Computed effects of mutations in a nanobody against bacterial phosphoribosylformylglycinamidine synthase

An exposed lysine is the most distinctive feature of this site: a positive charge on a target helix, one turn from a tyrosine and surrounded by mostly nonpolar side chains. The target is bacterial phosphoribosylformylglycinamidine synthase, an enzyme of purine biosynthesis, and the sequence used may be one domain of it.

Target sequence: MSATEIEGMIRAGIPDATVEMTDLAGDNDHWQARVTSPAFAGKSRVQQHKMVYDALGGKMGGTLHALQLTTALPS

Starting nanobody: QVQLVESGGGLVQVGGSLRLSCVVSGSISSIYILGWYRQAPGKRREMVADILGSSLADYAGSVKGRFTISRDNAKKTSYLQMNNVKPEDTGVYYCRLYSIRSYWGQGTQVTVSS

Co-folded model of the target and the binder:
Amino acid sequence: MSATEIEGMIRAGIPDATVEMTDLAGDNDHWQARVTSPAFAGKSRVQQHKMVYDALGGKMGGTLHALQLTTALPS
Amino acid sequence: QVQLVESGGGLVQVGGSLRLSCVVSGSISSIYILGWYRQAPGKRREMVADILGSSLADYAGSVKGRFTISRDNAKKTSYLQMNNVKPEDTGVYYCRLYSIRSYWGQGTQVTVSS
């Protein structure tokens, strides 16, 4: 999957999110995502990760199988 | 393919302790959350505890202070230490791996007797 597709799915589930994508291996298959959203306020790191995975889970019929995820609040 | 196998369930007396284990097999290239869920007869499956990484844990309010989740990433194993168990803790306990895909174990029965 492309960075644009992954970002699109995350923002569809978390509309106010900013997503920074890094291709860890240069292969469009092993991604790092840094997801920033004010919706993470008051949520634990576990809950923040679940929100991102939920946004991606409805689209998991594709080739995405490797994602390193970091979540953050806006500065 | 990813598989989760629970163990450690059984009969425990009120106020007693029990430790559940969940071993993950298969390859996962993503960050993942290991969790424990439970289901009593006629009720919905509910979250008990989740852990991200080695130490970032969440608990359901009903078990906070009594149960402790931990994991050994080298052994790919999650543990649920259940202390001071109550009759309402009776149910089938399921291990869950939560990532870009979600995986469930087959469950292990915990029965709290008075």

The lysine is the target's K50 and the tyrosine its Y53. The site also takes in the helix residues R45, V46 and H49, the loop residues S44, L64 and H65, and the strand residues A66 to L69. Binder residues are numbered sequentially along the chain shown. In the starting model, binder D50 forms a salt bridge with target K50, binder L52 packs on R45, V46 and H49, and binder I33 sits against V46 and Y53. CDR1 runs along the target strand, and binder I100 in CDR3 covers Y53, L64, H65 and L67.

Structures and effects alike are computed, not measured: each effect comes from comparing how a structure prediction model scores the interfaces. Every mutant is built on the current lead, which at first is the starting nanobody.

1. The first mutant carries S99F and R101P, both in CDR3. It is a poorer predicted binder than the current lead, which is kept. In the lead, S99 only grazes the target's Y53 and R101 has no lasting contact. The mutant has no dependable modelled pose, so its new contacts cannot be read. The contacts do not explain the loss, nor can it be assigned to either mutation.

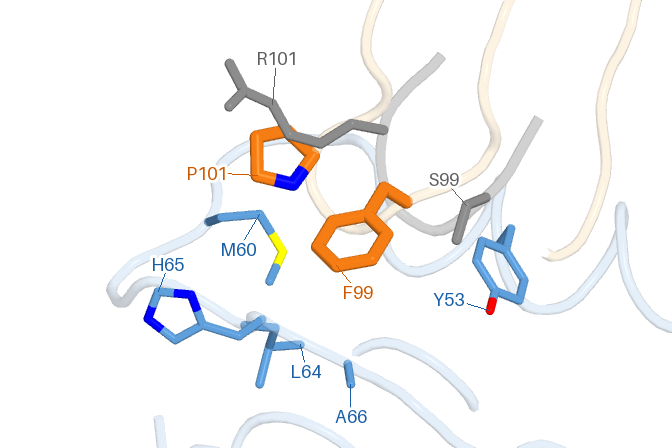
S99F and R101P near target Y53, M60, L64, H65 and A66, with the old side chains gray, the new ones orange and the target's residues blue. In every panel, a dashed line is a polar contact in that particular model; only those that persist from model to model count as bonds in the text.

2. L56Y changes a CDR2 residue. Predicted affinity is essentially unchanged, and the current lead stays. L56 packs on the target's R45, and Y56 does the same. Elsewhere, binder S29 loses its packing on A66 and I31 its packing on Q68. Plausibly, an aromatic ring covers the long R45 side chain about as well as leucine does.

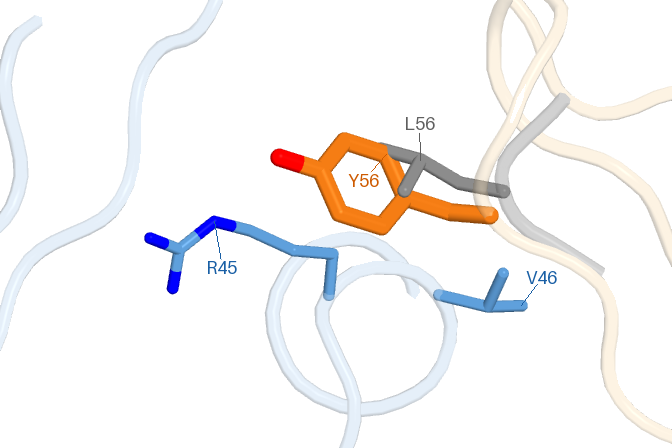
L56Y beside target R45 and V46.

3. I33F enlarges a CDR1 side chain. The predicted effect is negative, and the mutation is not carried forward. I33 packs on the target's V46 and Y53; with F33 the model settles on no trustworthy pose. A likely reason is size, since phenylalanine is bulkier than the isoleucine that fits here.

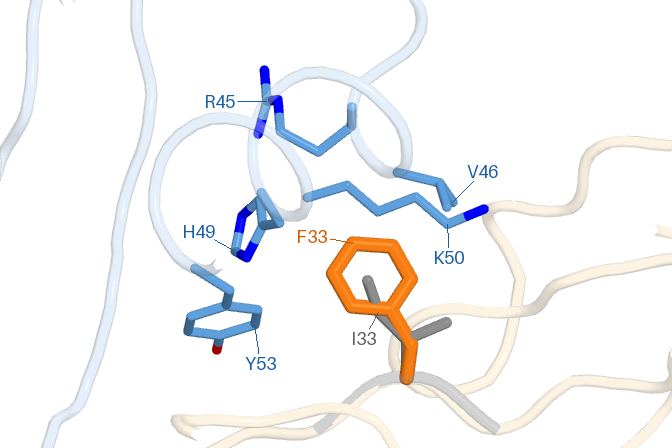
I33F, laid onto the earlier design's pose, with target R45, V46, H49, K50 and Y53.

4. S29T adds a methyl group in CDR1. The mutant scores level with the current lead, which remains in place. S29 packs on the target's A66, whereas T29 gives up that packing and makes a hydrogen bond from its backbone to Q68. One modest contact replaces another, which may be why the prediction hardly moves.

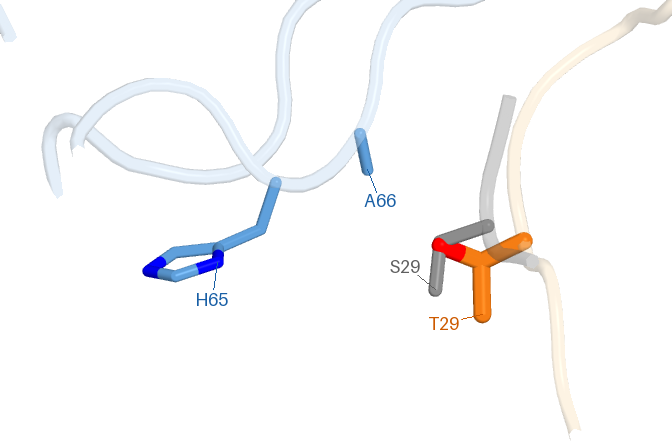
S29T near target H65 and A66.

5. I31S in CDR1 is combined with L56G in CDR2. Together they are predicted to stabilize the complex, and this mutant becomes the current lead. At position 31, the backbone hydrogen bonds to the target's Y53 and L67 persist. The isoleucine's packing on Q68 gives way to hydrogen bonds from S31 to Q68 and to the backbone of L69. G56 loses the packing on R45 and only brushes V46. Binder S29 exchanges its packing on A66 for a backbone hydrogen bond to Q68, and L52 loses V46. The polar serine probably suits the polar groups it meets, but the pair does not show how much each mutation contributes.

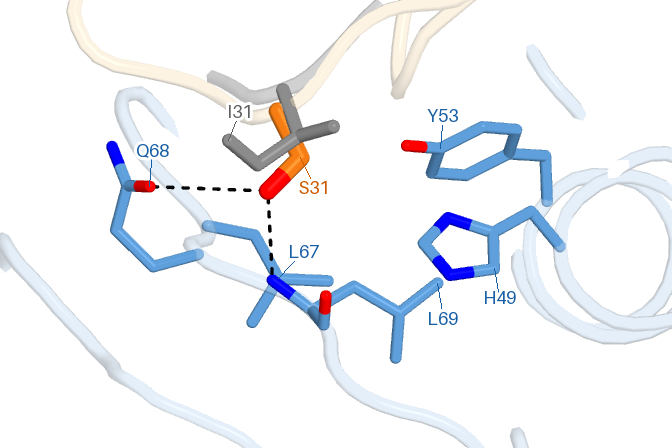
I31S with target H49, Y53, L67, Q68 and L69.

6. S55G and G56S alter neighbouring CDR2 positions. The double mutant scores above the current lead and replaces it. Position 55 has no steady target contact before or after. S56 packs on the target's R45, where G56 merely touched V46. Binder S29 regains its packing on A66, and L52 regains V46. The restored contacts may help, though the two mutations are not separated.

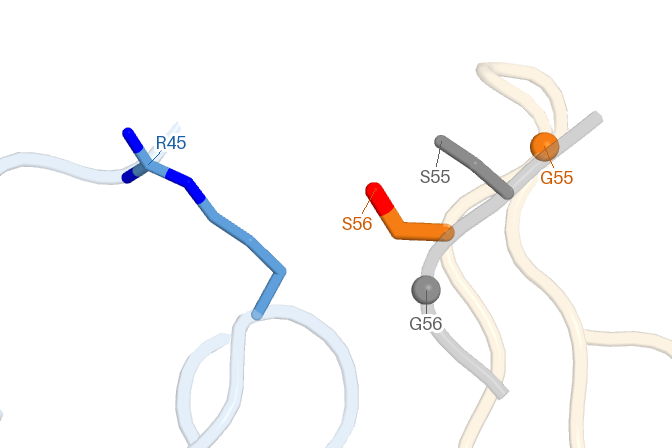
S55G and G56S beside target R45.

7. D50I and S56L both make CDR2 more nonpolar. The mutant is a far poorer predicted binder, and the current lead stands. Binder D50 forms the salt bridge with target K50 and packs on V46, while S56 packs on R45. No firm pose emerges for the mutant. Loss of the negative charge facing a lysine is a reasonable explanation, but S56L changes at the same time.

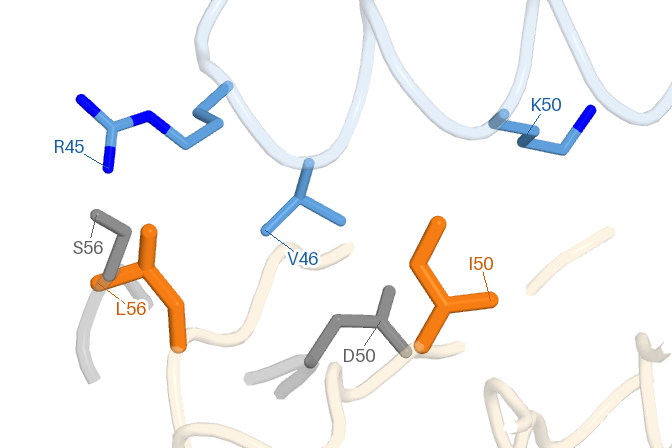
D50I and S56L near target R45, V46 and K50.

8. I100L exchanges two CDR3 side chains of similar size. The predicted effect is close to neutral, and I100 is retained. In this lead I100 packs on the target's L64 and H65; L100 packs on L56 and L64. Binder S30 and Y98 gain hydrogen bonds to the backbones of A66 and D54, but binder R96 comes close to K50, a like charge. Similar size and polarity fit the small change.

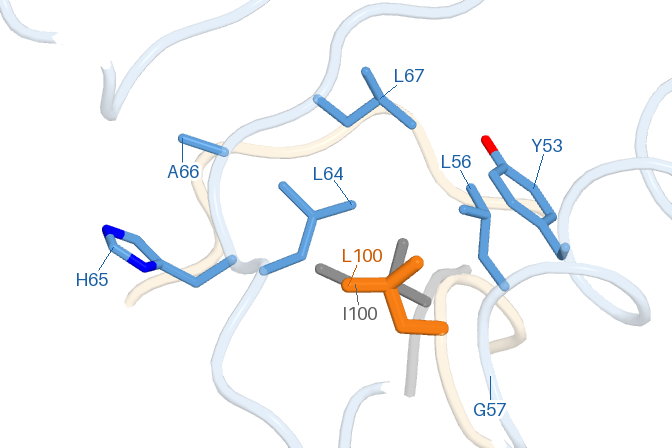
I100L among target Y53, L56, G57, L64, H65, A66 and L67.

9. I33V trims CDR1 while A57V enlarges CDR2. Predicted affinity neither rises nor falls appreciably, so the current lead is unchanged. I33 packs on the target's V46, K50 and Y53, whereas V33 only skims V46 and Y53. Position 57 touches V46 lightly in both forms, and binder D58 loses its hydrogen bond to S44. These losses would suggest a poorer score, so the contacts do not account for the result.

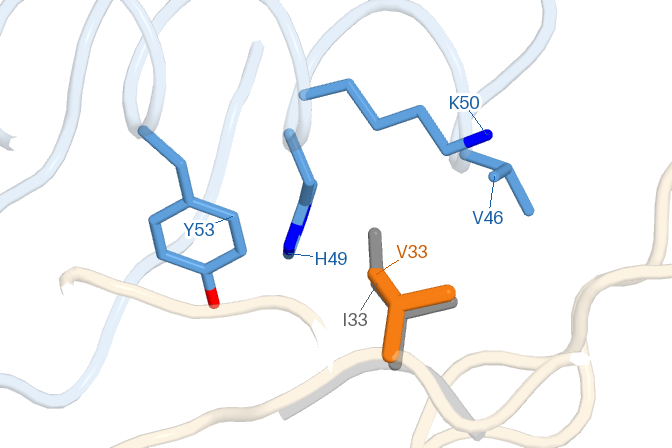
I33V with target V46, H49, K50 and Y53.

10. S29Y and L52F place aromatic side chains in CDR1 and CDR2. The pair is predicted to destabilize the complex strongly, and neither mutation is kept. Y29 packs on the target's H65 and A66 but loses the backbone hydrogen bond to Q68. F52 still packs on R45, V46 and H49, as L52 does. Contacts alone therefore do not explain so large a loss; added bulk is one possibility.

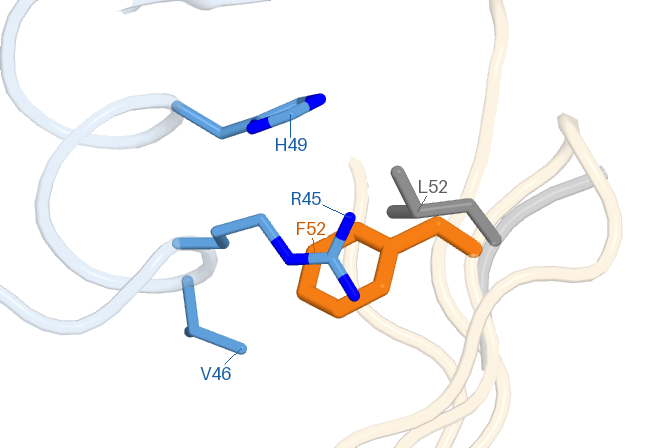
L52F, with the old binder laid onto the new pose, near target R45, V46 and H49.

11. S29G and L52S shrink the same two positions. Predicted affinity falls steeply, and the current lead is retained. G29 keeps the backbone hydrogen bond to the target's Q68 but not the packing on A66. S52 loses the packing of L52 on R45, V46 and H49, leaving a faint contact with V46. Loss of nonpolar surface at position 52 is a likely contributor, though the two mutations remain coupled.

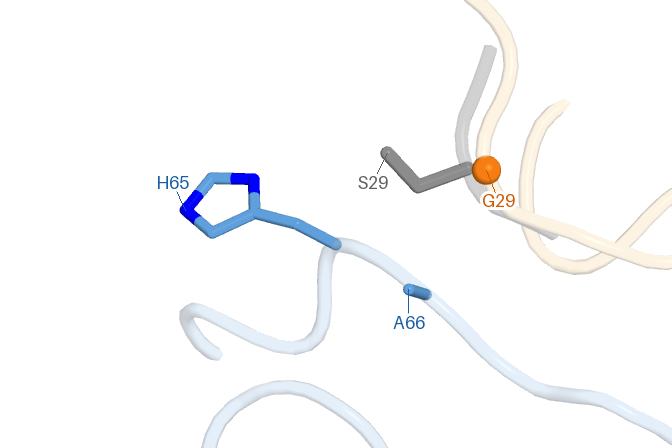
S29G near target H65 and A66.

12. Y32N in CDR1 is paired with L52F in CDR2. The mutant scores far below the current lead, which is kept. Y32 makes only slight contact with the target's Y53, while L52 packs on R45, V46 and H49. The model offers no reliable pose for the mutant, so the cause cannot be read from its contacts or assigned to one mutation.

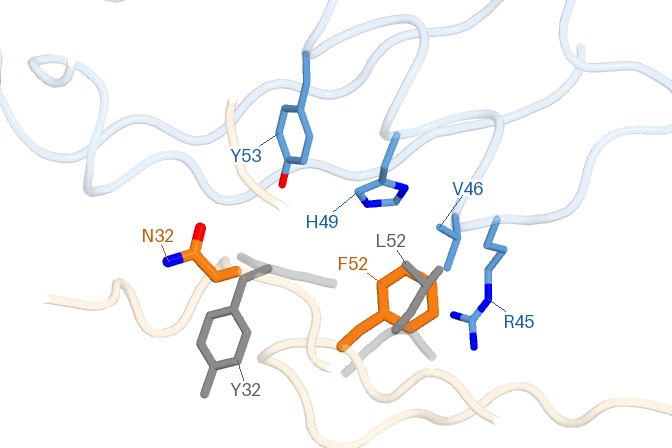
Y32N and L52F with target R45, V46, H49 and Y53.

13. S29F and S31I make CDR1 more nonpolar. The predicted effect is strongly negative, and the current lead is unchanged. F29 has no lasting target contact. I31 packs on the target's A66 and Q68 but loses every hydrogen bond S31 makes, to Y53, L67, Q68 and L69. Neighbouring S30 also loses its hydrogen bonds to the backbones of H65 and L67. New packing by binder D50 on K50 and by I100 on L56 does not make up for this. The lost polar contacts plausibly matter, but the mutations are not separated.

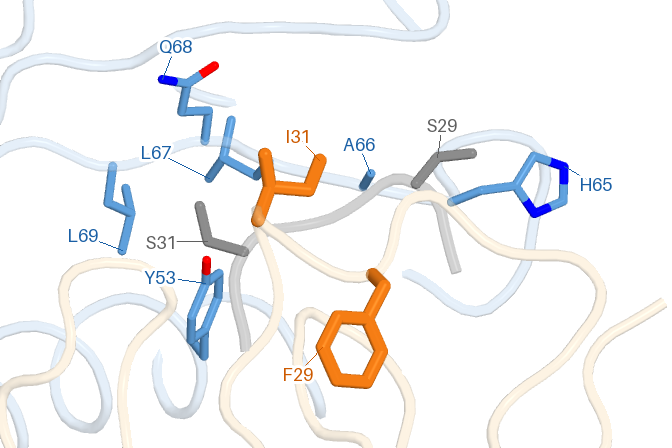
S29F and S31I with target Y53, H65, A66, L67, Q68 and L69.

14. S31V in CDR1 is joined by Y98Q in CDR3. This is a poorer predicted binder, and the current lead stays. V31 keeps the backbone hydrogen bonds to the target's Y53 and L67 but loses those to Q68 and the backbone of L69, packing on Q68 instead. Q98 keeps the packing on K50 and loses Y53 and D54. Binder D58 loses S44, Y37 gains a hydrogen bond to K50, and R96 approaches that lysine with a like charge. Fewer polar contacts may contribute, with the share of each mutation unknown.

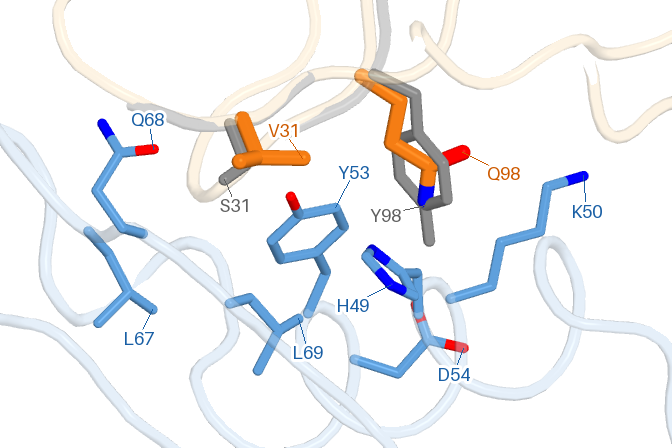
S31V and Y98Q with target H49, K50, Y53, D54, L67, Q68 and L69.

15. Y98I replaces the CDR3 tyrosine by itself. The mutant is a better predicted binder and becomes the current lead. Y98 packs on the target's K50 and Y53 and hydrogen-bonds to D54; I98 only lightly touches K50 and Y53. Binder I33 also loses its packing on V46. The listed contacts decrease, so they do not explain the gain.

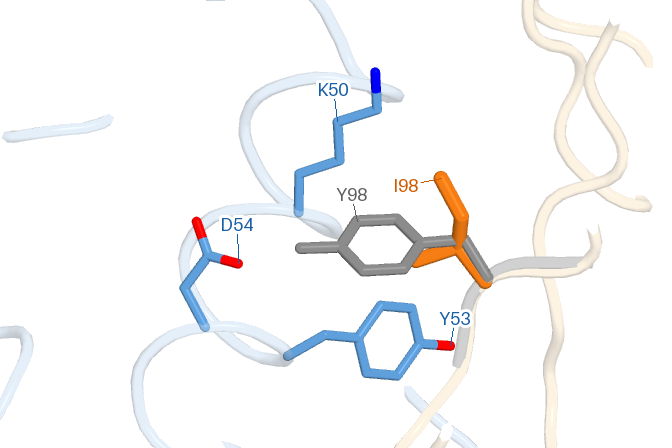
Y98I near target K50, Y53 and D54.

16. L52G and I100V remove side-chain bulk from CDR2 and CDR3. The complex is predicted to be much less stable, and the current lead holds. G52 barely reaches the target's V46, losing R45 and H49. V100 still packs on Y53, L64 and H65 and adds L67. Binder I33 gains V46 while D58 loses it. The contacts point towards position 52 as the weak spot, but only as an inference from a paired change.

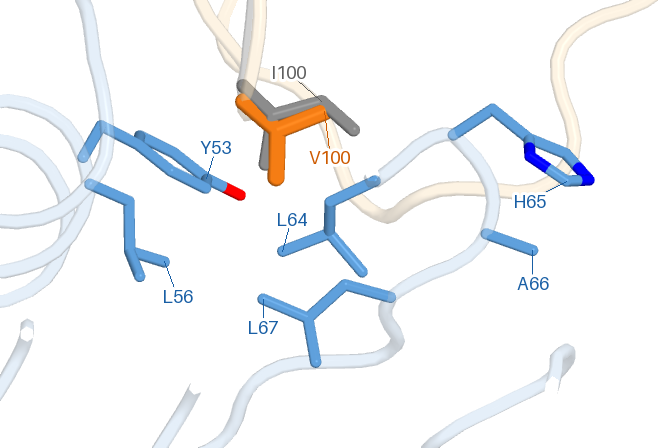
I100V with target Y53, L56, L64, H65, A66 and L67.

17. L52F is now tested alone. Predicted affinity drops sharply, and L52 is kept. Leucine packs on the target's R45, V46 and H49, while the phenylalanine mutant has no pose firm enough to interpret. Here the large loss belongs to L52F itself, and the greater size of the ring is a plausible cause.

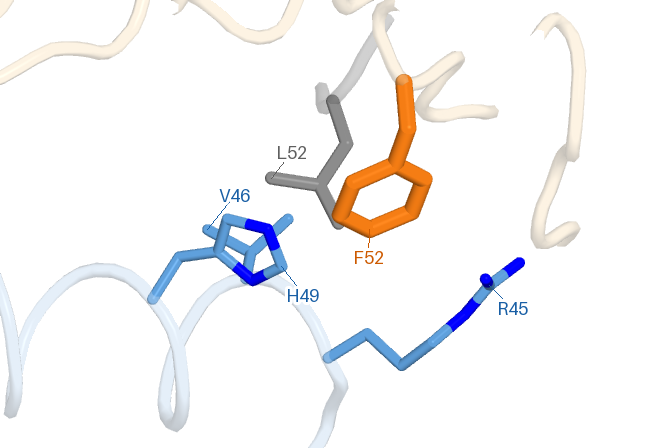
L52F near target R45, V46 and H49.

18. S30I and S31L replace adjacent CDR1 serines with nonpolar residues. The mutant scores far below the current lead, and both serines stay. S30 hydrogen-bonds to the backbones of the target's H65 and L67; S31 hydrogen-bonds to Q68 and the backbone of L69, in addition to its own backbone contacts. No credible pose is obtained for the mutant. Neither new side chain can form hydrogen bonds, a likely problem here, though the pair leaves their shares open.

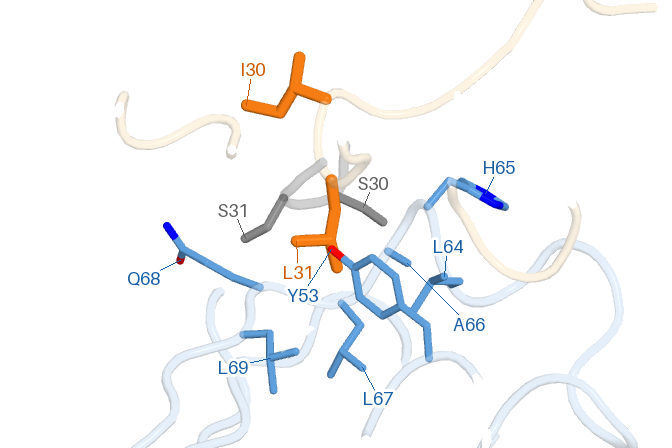
S30I and S31L with target Y53, L64, H65, A66, L67, Q68 and L69.

19. S56L and D58S alter two CDR2 positions. The predicted effect is strongly negative, and the current lead is not replaced. L56 packs on the target's R45, as S56 does. S58 only grazes S44 and V46, where D58 hydrogen-bonds to S44 and packs on V46. Binder I33 gains V46 and I100 gains L67, without rescuing the score. The weakened contacts at position 58 are a plausible cause, but S56L was not tested alone.

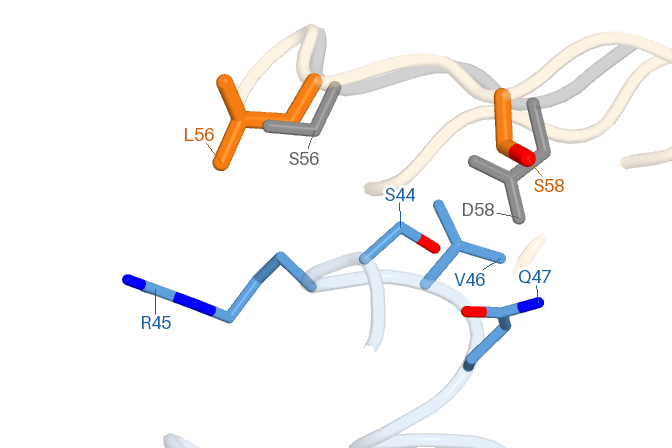
S56L and D58S with target S44, R45, V46 and Q47.

The best design overall is therefore the mutant from paragraph 15, which carries I31S, S55G, L56S and Y98I relative to the start. It is a far better predicted binder than the starting nanobody, although its modelled interface is only moderately confident and real binding is unknown.

Final nanobody: QVQLVESGGGLVQVGGSLRLSCVVSGSISSSYILGWYRQAPGKRREMVADILGSGSADYAGSVKGRFTISRDNAKKTSYLQMNNVKPEDTGVYYCRLISIRSYWGQGTQVTVSS

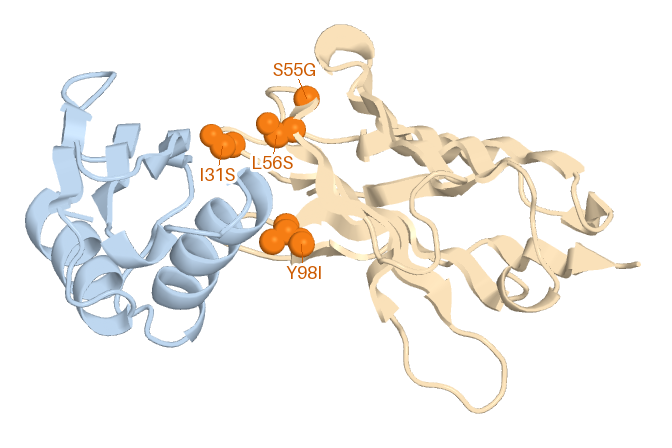
The whole final complex, with the target pale blue, the binder pale orange and the side chains that differ from the start shown as orange spheres.

What this target wants from a binder, as far as the predictions go, is a nonpolar centre flanked by polar and charged contacts. The clearest requirement is leucine at binder position 52, against the target's R45, V46 and H49: phenylalanine alone is strongly disfavored, and glycine and serine appear only in pairs that score far lower. Position 33, facing K50 and Y53, favors a medium-sized aliphatic residue. Phenylalanine is disfavored there, while valine is tolerated alongside A57V. At position 100, isoleucine and leucine are nearly equivalent over L64.

Along the target strand, the predictions favor serine at position 31, where it can hydrogen-bond to Q68 and the backbone of L69. Isoleucine, valine and leucine all appear there in poorer mutants, each with a second mutation. Serine at 30 looks worth keeping for the same kind of contact, on the evidence of one pair. Position 29 accepts serine or threonine; glycine, tyrosine and phenylalanine occur only in pairs that fare much worse.

In CDR2, an acidic residue at position 50 suits the target's K50, and one at 58 suits S44, though each was replaced only together with S56L. Position 56 seems more permissive when changed alone, as leucine and tyrosine score alike in the starting background. At position 98, isoleucine is favored over tyrosine for reasons the contacts do not show. The main things to avoid are aromatic bulk at 33 and 52 and, more tentatively, nonpolar side chains at 30 and 31 and the loss of acidic groups at 50 and 58.